# A nanobody against a bacterial DUF1830 protein

The surface this nanobody covered, on a bacterial DUF1830 domain-containing protein, combined exposed aromatic rings, short stretches of strand and helix, and loops dotted with acidic side chains. All structures and outcomes described here came from computational prediction, and none from experiment.

Target: MISSFELWLETEEYETDLDVTDPCDNFCSIAVTLADGRRYAMNVWTFNFLPLARYDDNYDIREGQEPAKYVLPPDLFVERLDRATLETVIVDLLAKNLMNPNWLCQPD

Starting nanobody: QVQLQESGGGLVQPGGSLRLSCAASGFVDSINTMRWYRQAPGEEREFVAFIIVRYGITNYADSVKGRFTISRDNGKNTLYLQMNSLKPEDTAVYFCVAVDYDARPSWGQGTQVTVSS

Co-folded model of the target and the binder:
């Protein structure tokens, strides 16, 4: 089944600091709306964000800080949080029936 | 469903400090993340800092790391931005944004910060 979808990407709501080494070295929320009106919401991290997530990202505190003993995972890990990457990932998830029902939004 | 009100802006000299507040009301338990953005006249919004509310995980724009600190109170209704060592380039309207678990944003109306001698 070929599905069309609309992707909302939180990071497109603002200008990203160009001095960030990778604009997708972070996390964001995304929403995927299918043609039939189903809407999925996901927390998405890059793989590179995971080691950072074990620490408070404050320079004054990070020095000497013990890393967290665990991290509760996001809904999805991806290589990059850009539109092209996410669209490719969503196409693959749809093709493999991997969209998690727990991501499904309730109507407003 | 979530309403946000920023406060704490003002005029400050270079090197000074300000503490911004963002009071959240409404369906505050639905909040997933909170962020600060800023916008100077004639420019696009710039990311400043965020917090993942459930875990307390934070991140900052490189331009503010070591000078700004994002935090929340124990009641989880108010987001703070402690701004130290302020520079003229920090002059902007600062906005608070909350994104809920359904990936729906709510924006505050902003508070003006002016750094000038």
């Amino acid at each position: 089944m070929i599905s069309s979808f609309e992707l909302w990407l939180e990071t497109e709501e603002y200008e990203t600091d160009l001095d960030v080494t990778d604009p997708c070295d972070n996390f964001c929320s995304i929403a995927v709306t299918l043609a039939d009106g189903r809407r999925y919401a996901m927390n998405v991290w890059t793989f590179n964000f995971l080691p950072l997530a074990r620490y408070d990202d404050n320079y004054d505190i990070r020095e000497g800080q013990e890393p967290a003993k665990y991290v509760l995972p996001p809904d999805l890990f991806v290589e990059r949080l850009d539109r092209a990457t996410l669209e490719t990932v969503i196409v693959d998830l749809l093709a493999k029936n991997l969209m998690n029902p727990n991501w499904l939004c309730q109507p407003d | 469903q979530v309403q946000l009100q920023e406060s704490g802006g003002g005029l400050v000299q270079p090197g000074g400090s300000l503490r911004l507040s963002c009071a959240a009301s409404g369906f505050v338990d639905s909040i997933n993340t909170m962020r600060w953005y800023r916008q100077a006249p004639g420019e696009e919004r710039e990311f400043v800092a965020f917090i993942i509310v459930r875990y307390g995980i934070t991140n900052y724009a490189d331009s503010v790391k070591g000078r700004f600190t994002i935090s929340r109170d124990n009641g989880k209704n108010t987001l703070y931005l402690q701004m130290n060592s302020l520079k003229p380039e920090d002059t902007a309207v600062y906005f608070c944004v909350a994104v809920d678990y359904d990936a729906r944003p709510s924006w505050g109306q902003g508070t003006q910060v002016t750094v000038s001698s």

Residues are numbered sequentially along each chain, without an antibody numbering scheme. At the start, the binder's CDR1 met the target's Glu10, Phe27 and Asn43, while CDR2 lay across Phe27, Phe49 and Leu72. CDR3 sat against the target's Trp8 and Arg39, and the framework reached Tyr14 and Asp57. Every swap below was made in the binder.

## CDR3 and the target's Trp8

The first mutant, Pro105→Ile in CDR3, ranked better than the starting design. Proline had touched only the target's Trp8, whereas isoleucine also reached Glu13 and Tyr14, and the binder's Trp107 settled against Tyr14 too. The branched hydrocarbon probably filled the space between the target's rings more completely. This became the best design so far.

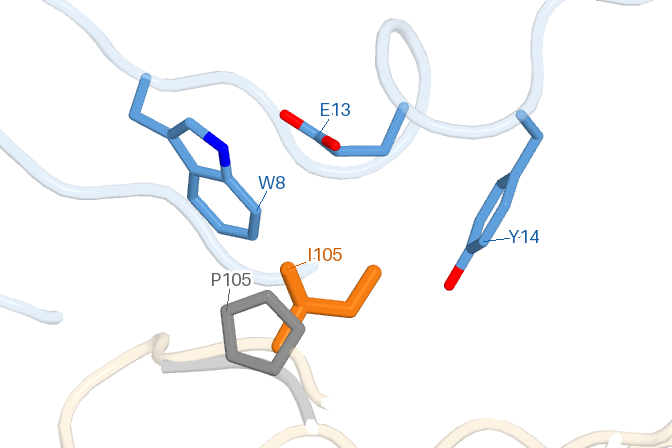
Pro105→Ile beside the target's Trp8, Glu13 and Tyr14, with the old side chain in gray, the new one in orange and target residues in blue. These views use one predicted model apiece and draw its polar contacts as dashes; the text goes by what most predictions agree on, which may be fewer bonds.

Ile52→Leu/Ala103→Tyr was predicted to weaken binding greatly, and left no reliable binding arrangement. Ile52 in CDR2 had rested on the target's Phe27, while Ala103 in CDR3 had touched Trp8 and hydrogen-bonded through its backbone to Arg39. A tyrosine may have been too large there, but the two swaps could not be judged separately.

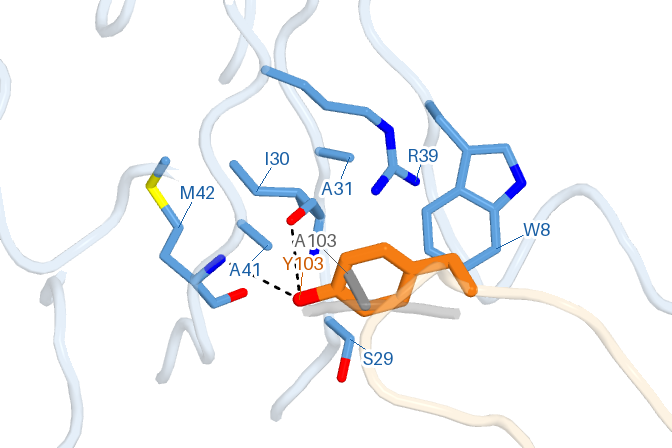
Ala103→Tyr near the target's Trp8, Ala31, Arg39 and Ala41.

Asp102→Glu, also in CDR3, was predicted to be neutral. Glutamate kept the backbone hydrogen bond to the target's Arg39 and the contact with Cys105, and its longer side chain added a hydrogen bond to the backbone of Gln106. That extra bond brought no evident benefit, so aspartate stayed.

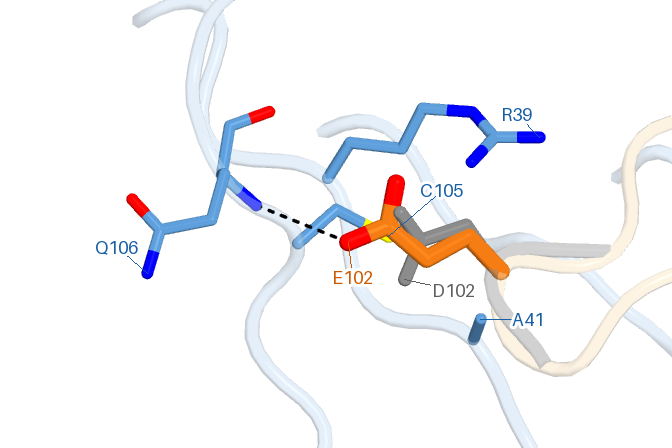
Asp102→Glu with the target's Arg39, Cys105 and Gln106.

## The CDR loops around Glu10, Phe27 and Arg39

With Arg35→Val in CDR1, computed binding fell steeply, and the nanobody could not be placed with confidence. Arginine had formed a salt bridge with the target's Glu10 and leaned on Tyr14. Short, uncharged valine presumably lacked both the reach and the charge for this job.

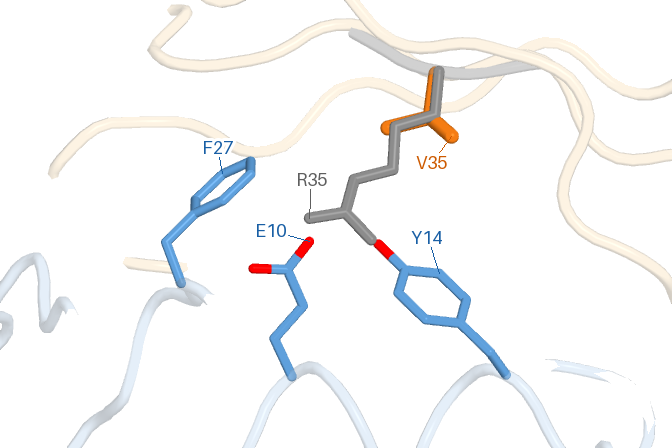
Arg35→Val, overlaid on the earlier design's pose, with the target's Glu10, Tyr14 and Phe27.

Tyr55→Arg/Tyr101→Phe/Asp102→Asn/Ile105→Pro ranked far worse. In CDR2, Arg55 exchanged tyrosine's packing on the target's Leu72 for a hydrogen bond to the Pro73 backbone. Phe101 in CDR3 remained peripheral and Asn102 kept aspartate's contacts, but proline gave up the target's Glu13 and Tyr14. The binder's Lys65 also lost its salt bridge to the target's Asp57. Undoing the first swap likely contributed, though any of the four could have shared the cost.

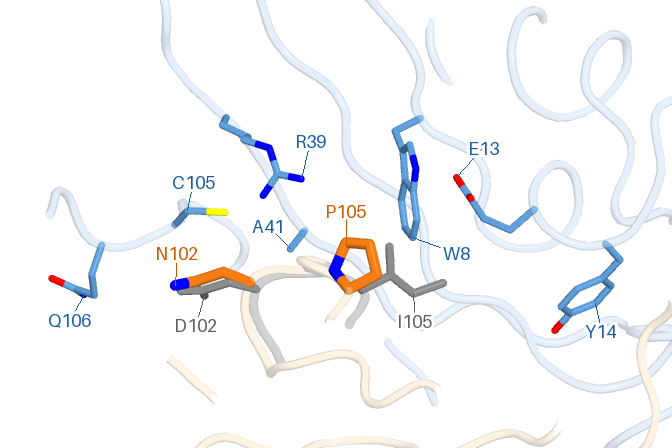
Asp102→Asn and Ile105→Pro among the target's Trp8, Glu13, Tyr14, Arg39 and Cys105.

Phe50→Ile/Asp102→Thr was expected to reduce affinity severely, and no dependable complex emerged. Phe50 in CDR2 had lain against the target's Phe27, a contact that isoleucine's smaller surface might not sustain. Alternatively, threonine's branch near the backbone may have disturbed CDR3 beside the target's Arg39.

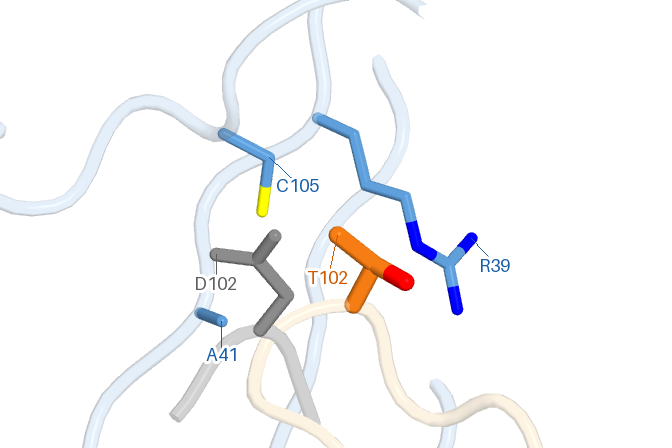
Asp102→Thr near the target's Arg39, Ala41 and Cys105.

Ile105→Trp was predicted to be strongly deleterious, with the nanobody's position left uncertain. Isoleucine had fitted among the target's Trp8, Glu13 and Tyr14, where a rigid double ring probably had too little room. This site seemed to favor a moderate size over sheer hydrophobic bulk.

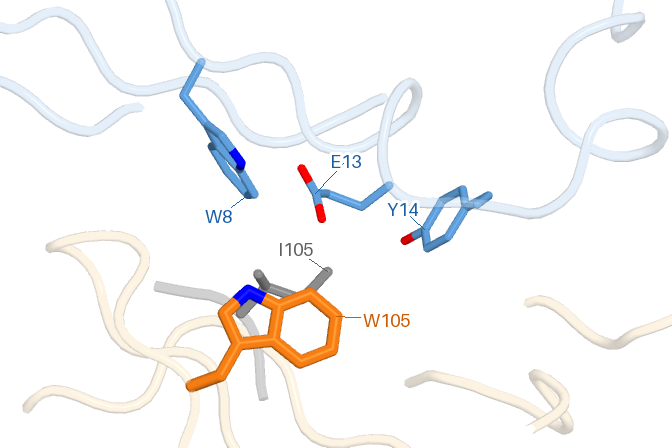
Ile105→Trp against the target's Trp8, Glu13 and Tyr14.

Asp102→Asn on its own left the ranking essentially unchanged and was not kept. The backbone bond to the target's Arg39 and the contact with Cys105 both survived. Negative charge therefore looked dispensable here, and this swap alone was unlikely to explain the earlier four-swap decline.

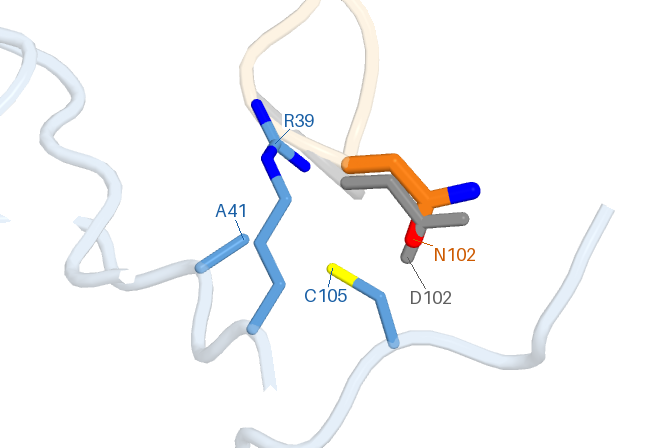
Asp102→Asn beside the target's Arg39, Ala41 and Cys105.

Computed binding dropped sharply for Arg35→Ile/Ile52→Trp/Tyr55→Ala/Val97→Ile, which gave no trustworthy model of the complex. The original residues had contacted the target's Glu10, Phe27, Leu72 and Tyr14, respectively. Losing arginine might have been enough, judging by the valine mutant, although the other swaps also reshaped occupied sites.

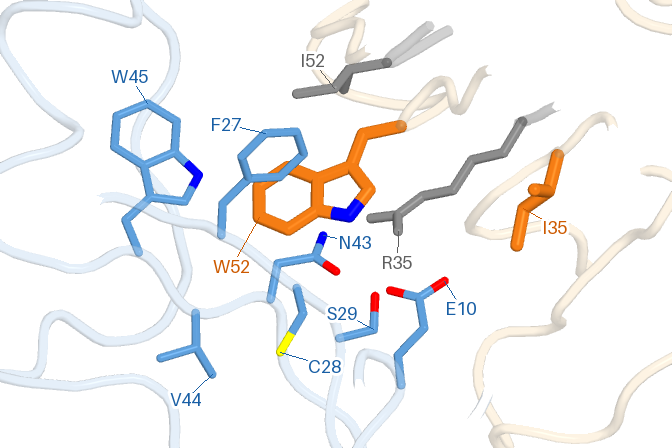
Ile52→Trp and Arg35→Ile with the target's Glu10, Phe27, Asn43 and Trp45.

Arg35→Asn also ranked far worse and could not be positioned reliably. Asparagine can donate hydrogen bonds, but it is short and cannot form a salt bridge with the target's Glu10. Polarity alone was apparently no substitute for a long, positively charged side chain.

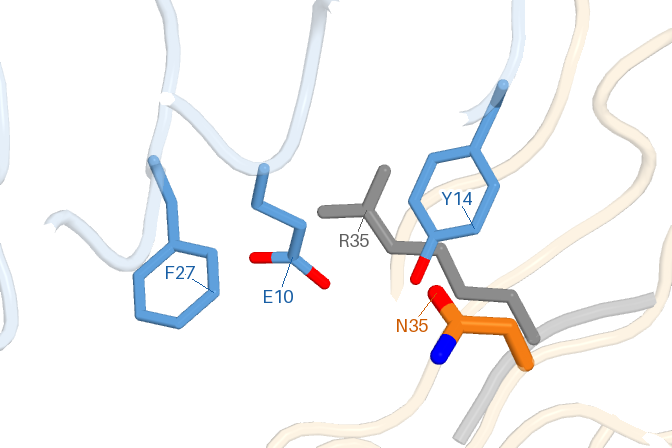
Arg35→Asn near the target's Glu10, Tyr14 and Phe27.

Tyr55→Trp/Thr58→Tyr/Val97→Leu/Ile105→Lys was predicted to weaken binding drastically, again without a convincing arrangement. It enlarged side chains facing the target's Leu72, Asp56 and Tyr14, and replaced the isoleucine beside Trp8 with a charged residue. Crowding or a poorly accommodated charge was plausible, but no single swap could be blamed.

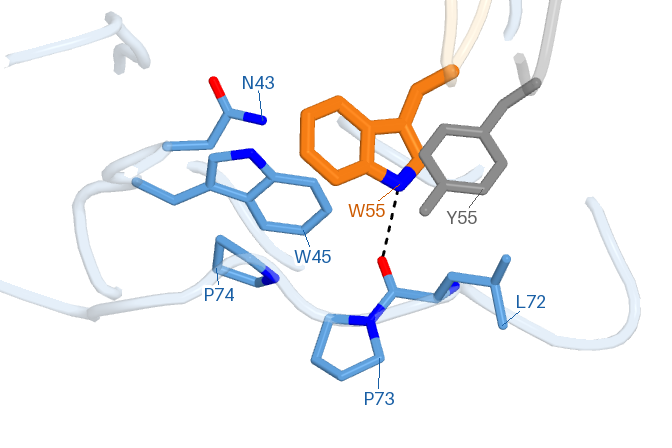
Tyr55→Trp beside the target's Trp45, Leu72 and Pro73.

Ala103→Val was expected to reduce affinity substantially. Valine still touched the target's Trp8 and also met Ala31 and Ala41, but the backbone hydrogen bond to Arg39 disappeared. Nearby, the binder's Ile105 lost the target's Tyr14, and its Val99 lost Glu10. Two extra methyl groups seemed enough to displace CDR3, which also fitted the outcome of the mutant carrying Tyr103.

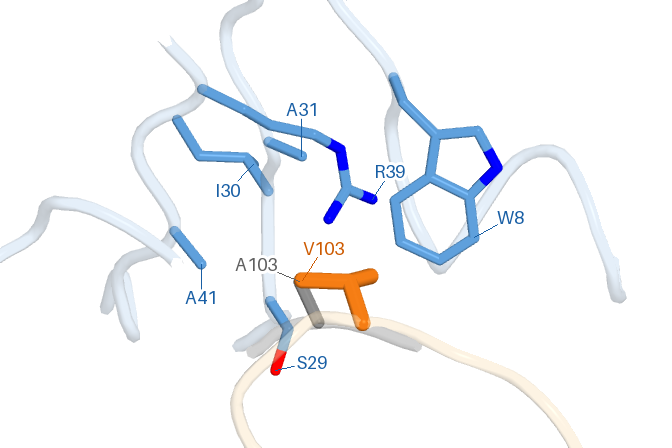
Ala103→Val among the target's Trp8, Ala31, Arg39 and Ala41.

## CDR2 and the loops bearing Asp57 and Leu72

Computed binding went up with Phe50→Tyr/Asn59→Lys, both in CDR2, and this mutant became the best design so far. Tyrosine kept the packing on the target's Phe27. Lysine only grazed Asp57, to which asparagine had hydrogen-bonded, while the binder's Arg54 gained a contact with the target's Leu72. A positive charge may have suited this acidic neighborhood, but the direct contacts did not explain the gain.

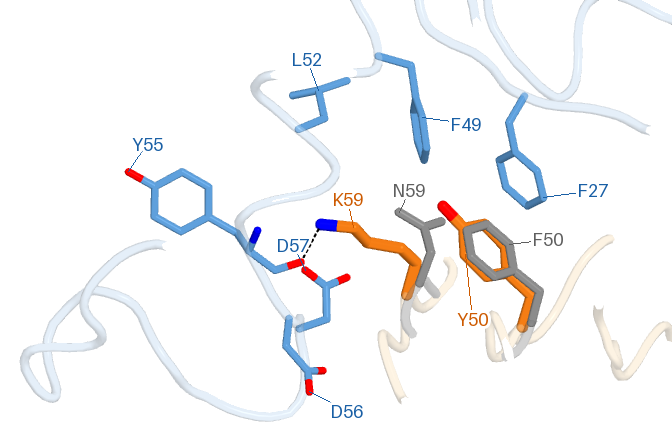
Phe50→Tyr and Asn59→Lys with the target's Phe27, Phe49, Asp56 and Asp57.

Tyr50→Phe/Thr58→Val ranked about the same and was set aside. The ring at position 50 moved from the target's Phe27 to Phe49. Valine kept threonine's packing on the target's Asn58 but shed its hydrogen bonds to Asp56, Asp57 and Asn58, at little apparent cost.

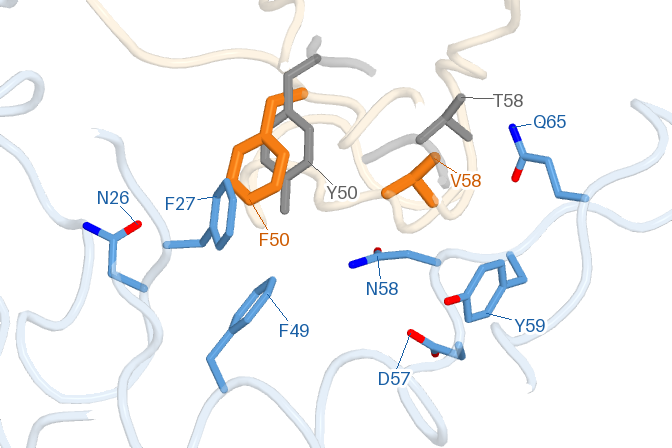
Thr58→Val and Tyr50→Phe near the target's Phe27, Phe49, Asp57 and Asn58.

Thr58→Val alone was likewise predicted to be neutral, and threonine stayed. Valine, similar in shape, touched the target's Asn58 and retained a backbone-to-backbone bond with Asp57. Together, these two mutants suggested that neither hydroxyl, at 50 or 58, mattered much, pointing indirectly to Lys59 as the source of the preceding gain.

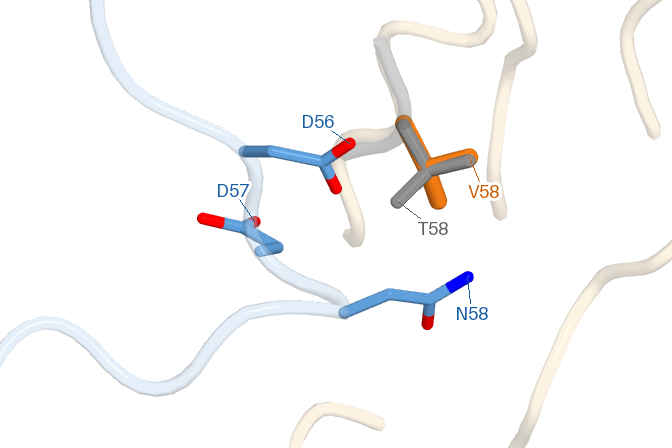
Thr58→Val alongside the target's Asp56, Asp57 and Asn58.

Tyr50→Phe/Tyr55→Asp/Thr58→Val/Tyr101→Phe was predicted to strengthen binding, and all four swaps were carried forward. Phe50 left the target's Phe27 for Pro23, Cys24 and Phe49, and the binder's Arg35 gained hydrogen bonds to the backbone of Cys24 and Phe27. Asp55 still touched the target's Leu72 but lost tyrosine's contact with Trp45 and its bond to the Leu72 backbone. Val58 rested on the target's Asn58, and Phe101 merely brushed Ala41.

Since the swaps at 50 and 58 had been neutral together, the gain seemed to need Asp55, Phe101 or both. Their own contacts offered no clear reason, though they may have let the nanobody sit slightly differently.

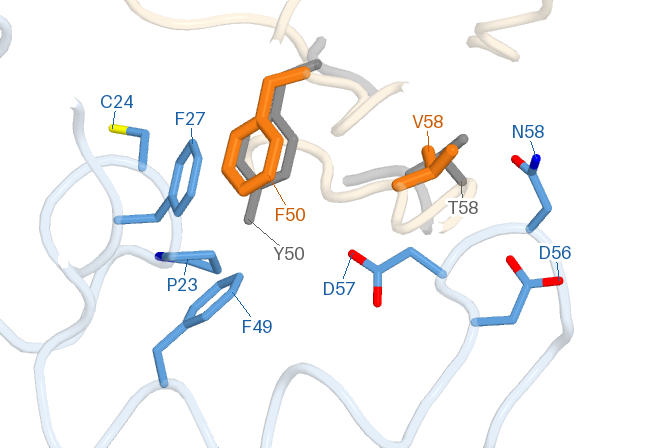
Thr58→Val and Tyr50→Phe with the target's Pro23, Cys24, Phe49 and Asn58.

Lys59→Ile ranked worse. By this stage, lysine formed a salt bridge with the target's Asp57, hydrogen-bonded to the backbone of its Leu52 and Tyr55, and lay against Pro23 and Leu52. Isoleucine touched Pro23, Phe27, Phe49 and Asp57 but made none of those polar bonds, and the binder's Phe50 lost the target's Cys24 and Phe49. The new packing apparently could not replace the charged tip.

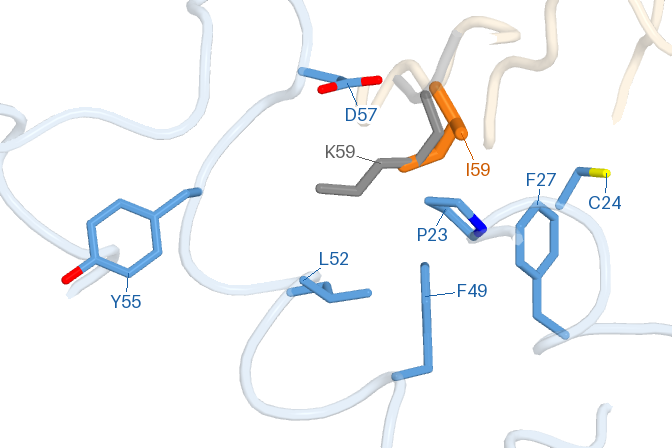
Lys59→Ile among the target's Pro23, Phe49, Leu52, Tyr55 and Asp57.

Arg54→Leu in CDR2 made little difference to computed binding and was not adopted. Leucine preserved the contact with the target's Leu72 while giving up hydrogen bonds to the backbone of Leu72 and Pro73. Those bonds seemed to add little, perhaps because water could satisfy the same groups.

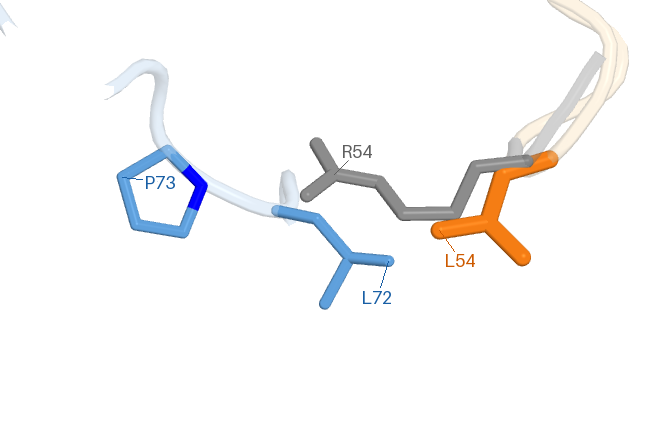
Arg54→Leu next to the target's Leu72 and Pro73.

## The whole interface

The best design overall carried Tyr55→Asp/Thr58→Val/Asn59→Lys/Tyr101→Phe/Pro105→Ile, with position 50 back at its original phenylalanine. It ranked far better than the start, and its interface was predicted with confidence.

Final nanobody: QVQLQESGGGLVQPGGSLRLSCAASGFVDSINTMRWYRQAPGEEREFVAFIIVRDGIVKYADSVKGRFTISRDNGKNTLYLQMNSLKPEDTAVYFCVAVDFDARISWGQGTQVTVSS

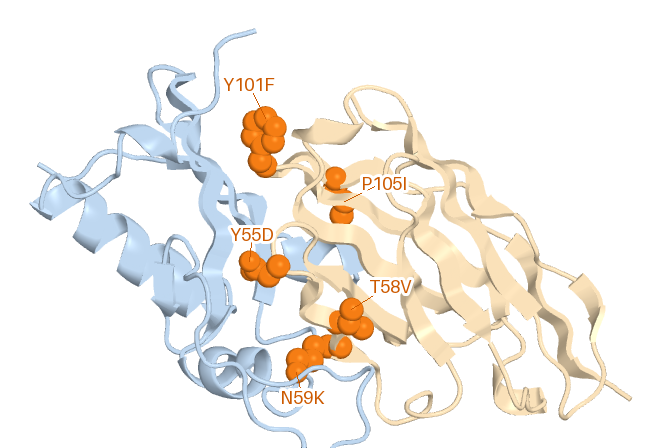
The final complex, with the target in pale blue, the binder in pale orange and side chains that differ from the start as orange spheres.

Against this target, the predictions favored two long, positively charged binder side chains: Arg35 paired with the target's Glu10, and Lys59 with its Asp57 and nearby backbone. They also favored a medium-sized hydrophobic residue, Ile105, against the target's Trp8 and Tyr14, and a small Ala103 whose backbone could reach Arg39. An aromatic ring at binder position 50, either phenylalanine or tyrosine, suited the patch around the target's Phe27 and Phe49.

Other binder positions looked more forgiving: 54 accepted leucine, 58 threonine or valine, and 102 aspartate, glutamate or asparagine. Asp55 and Phe101 were favored only as part of a combination. The changes to avoid, by these predictions, were short, uncharged residues at 35 or 59, anything larger than alanine at 103, and a bulky ring at 105.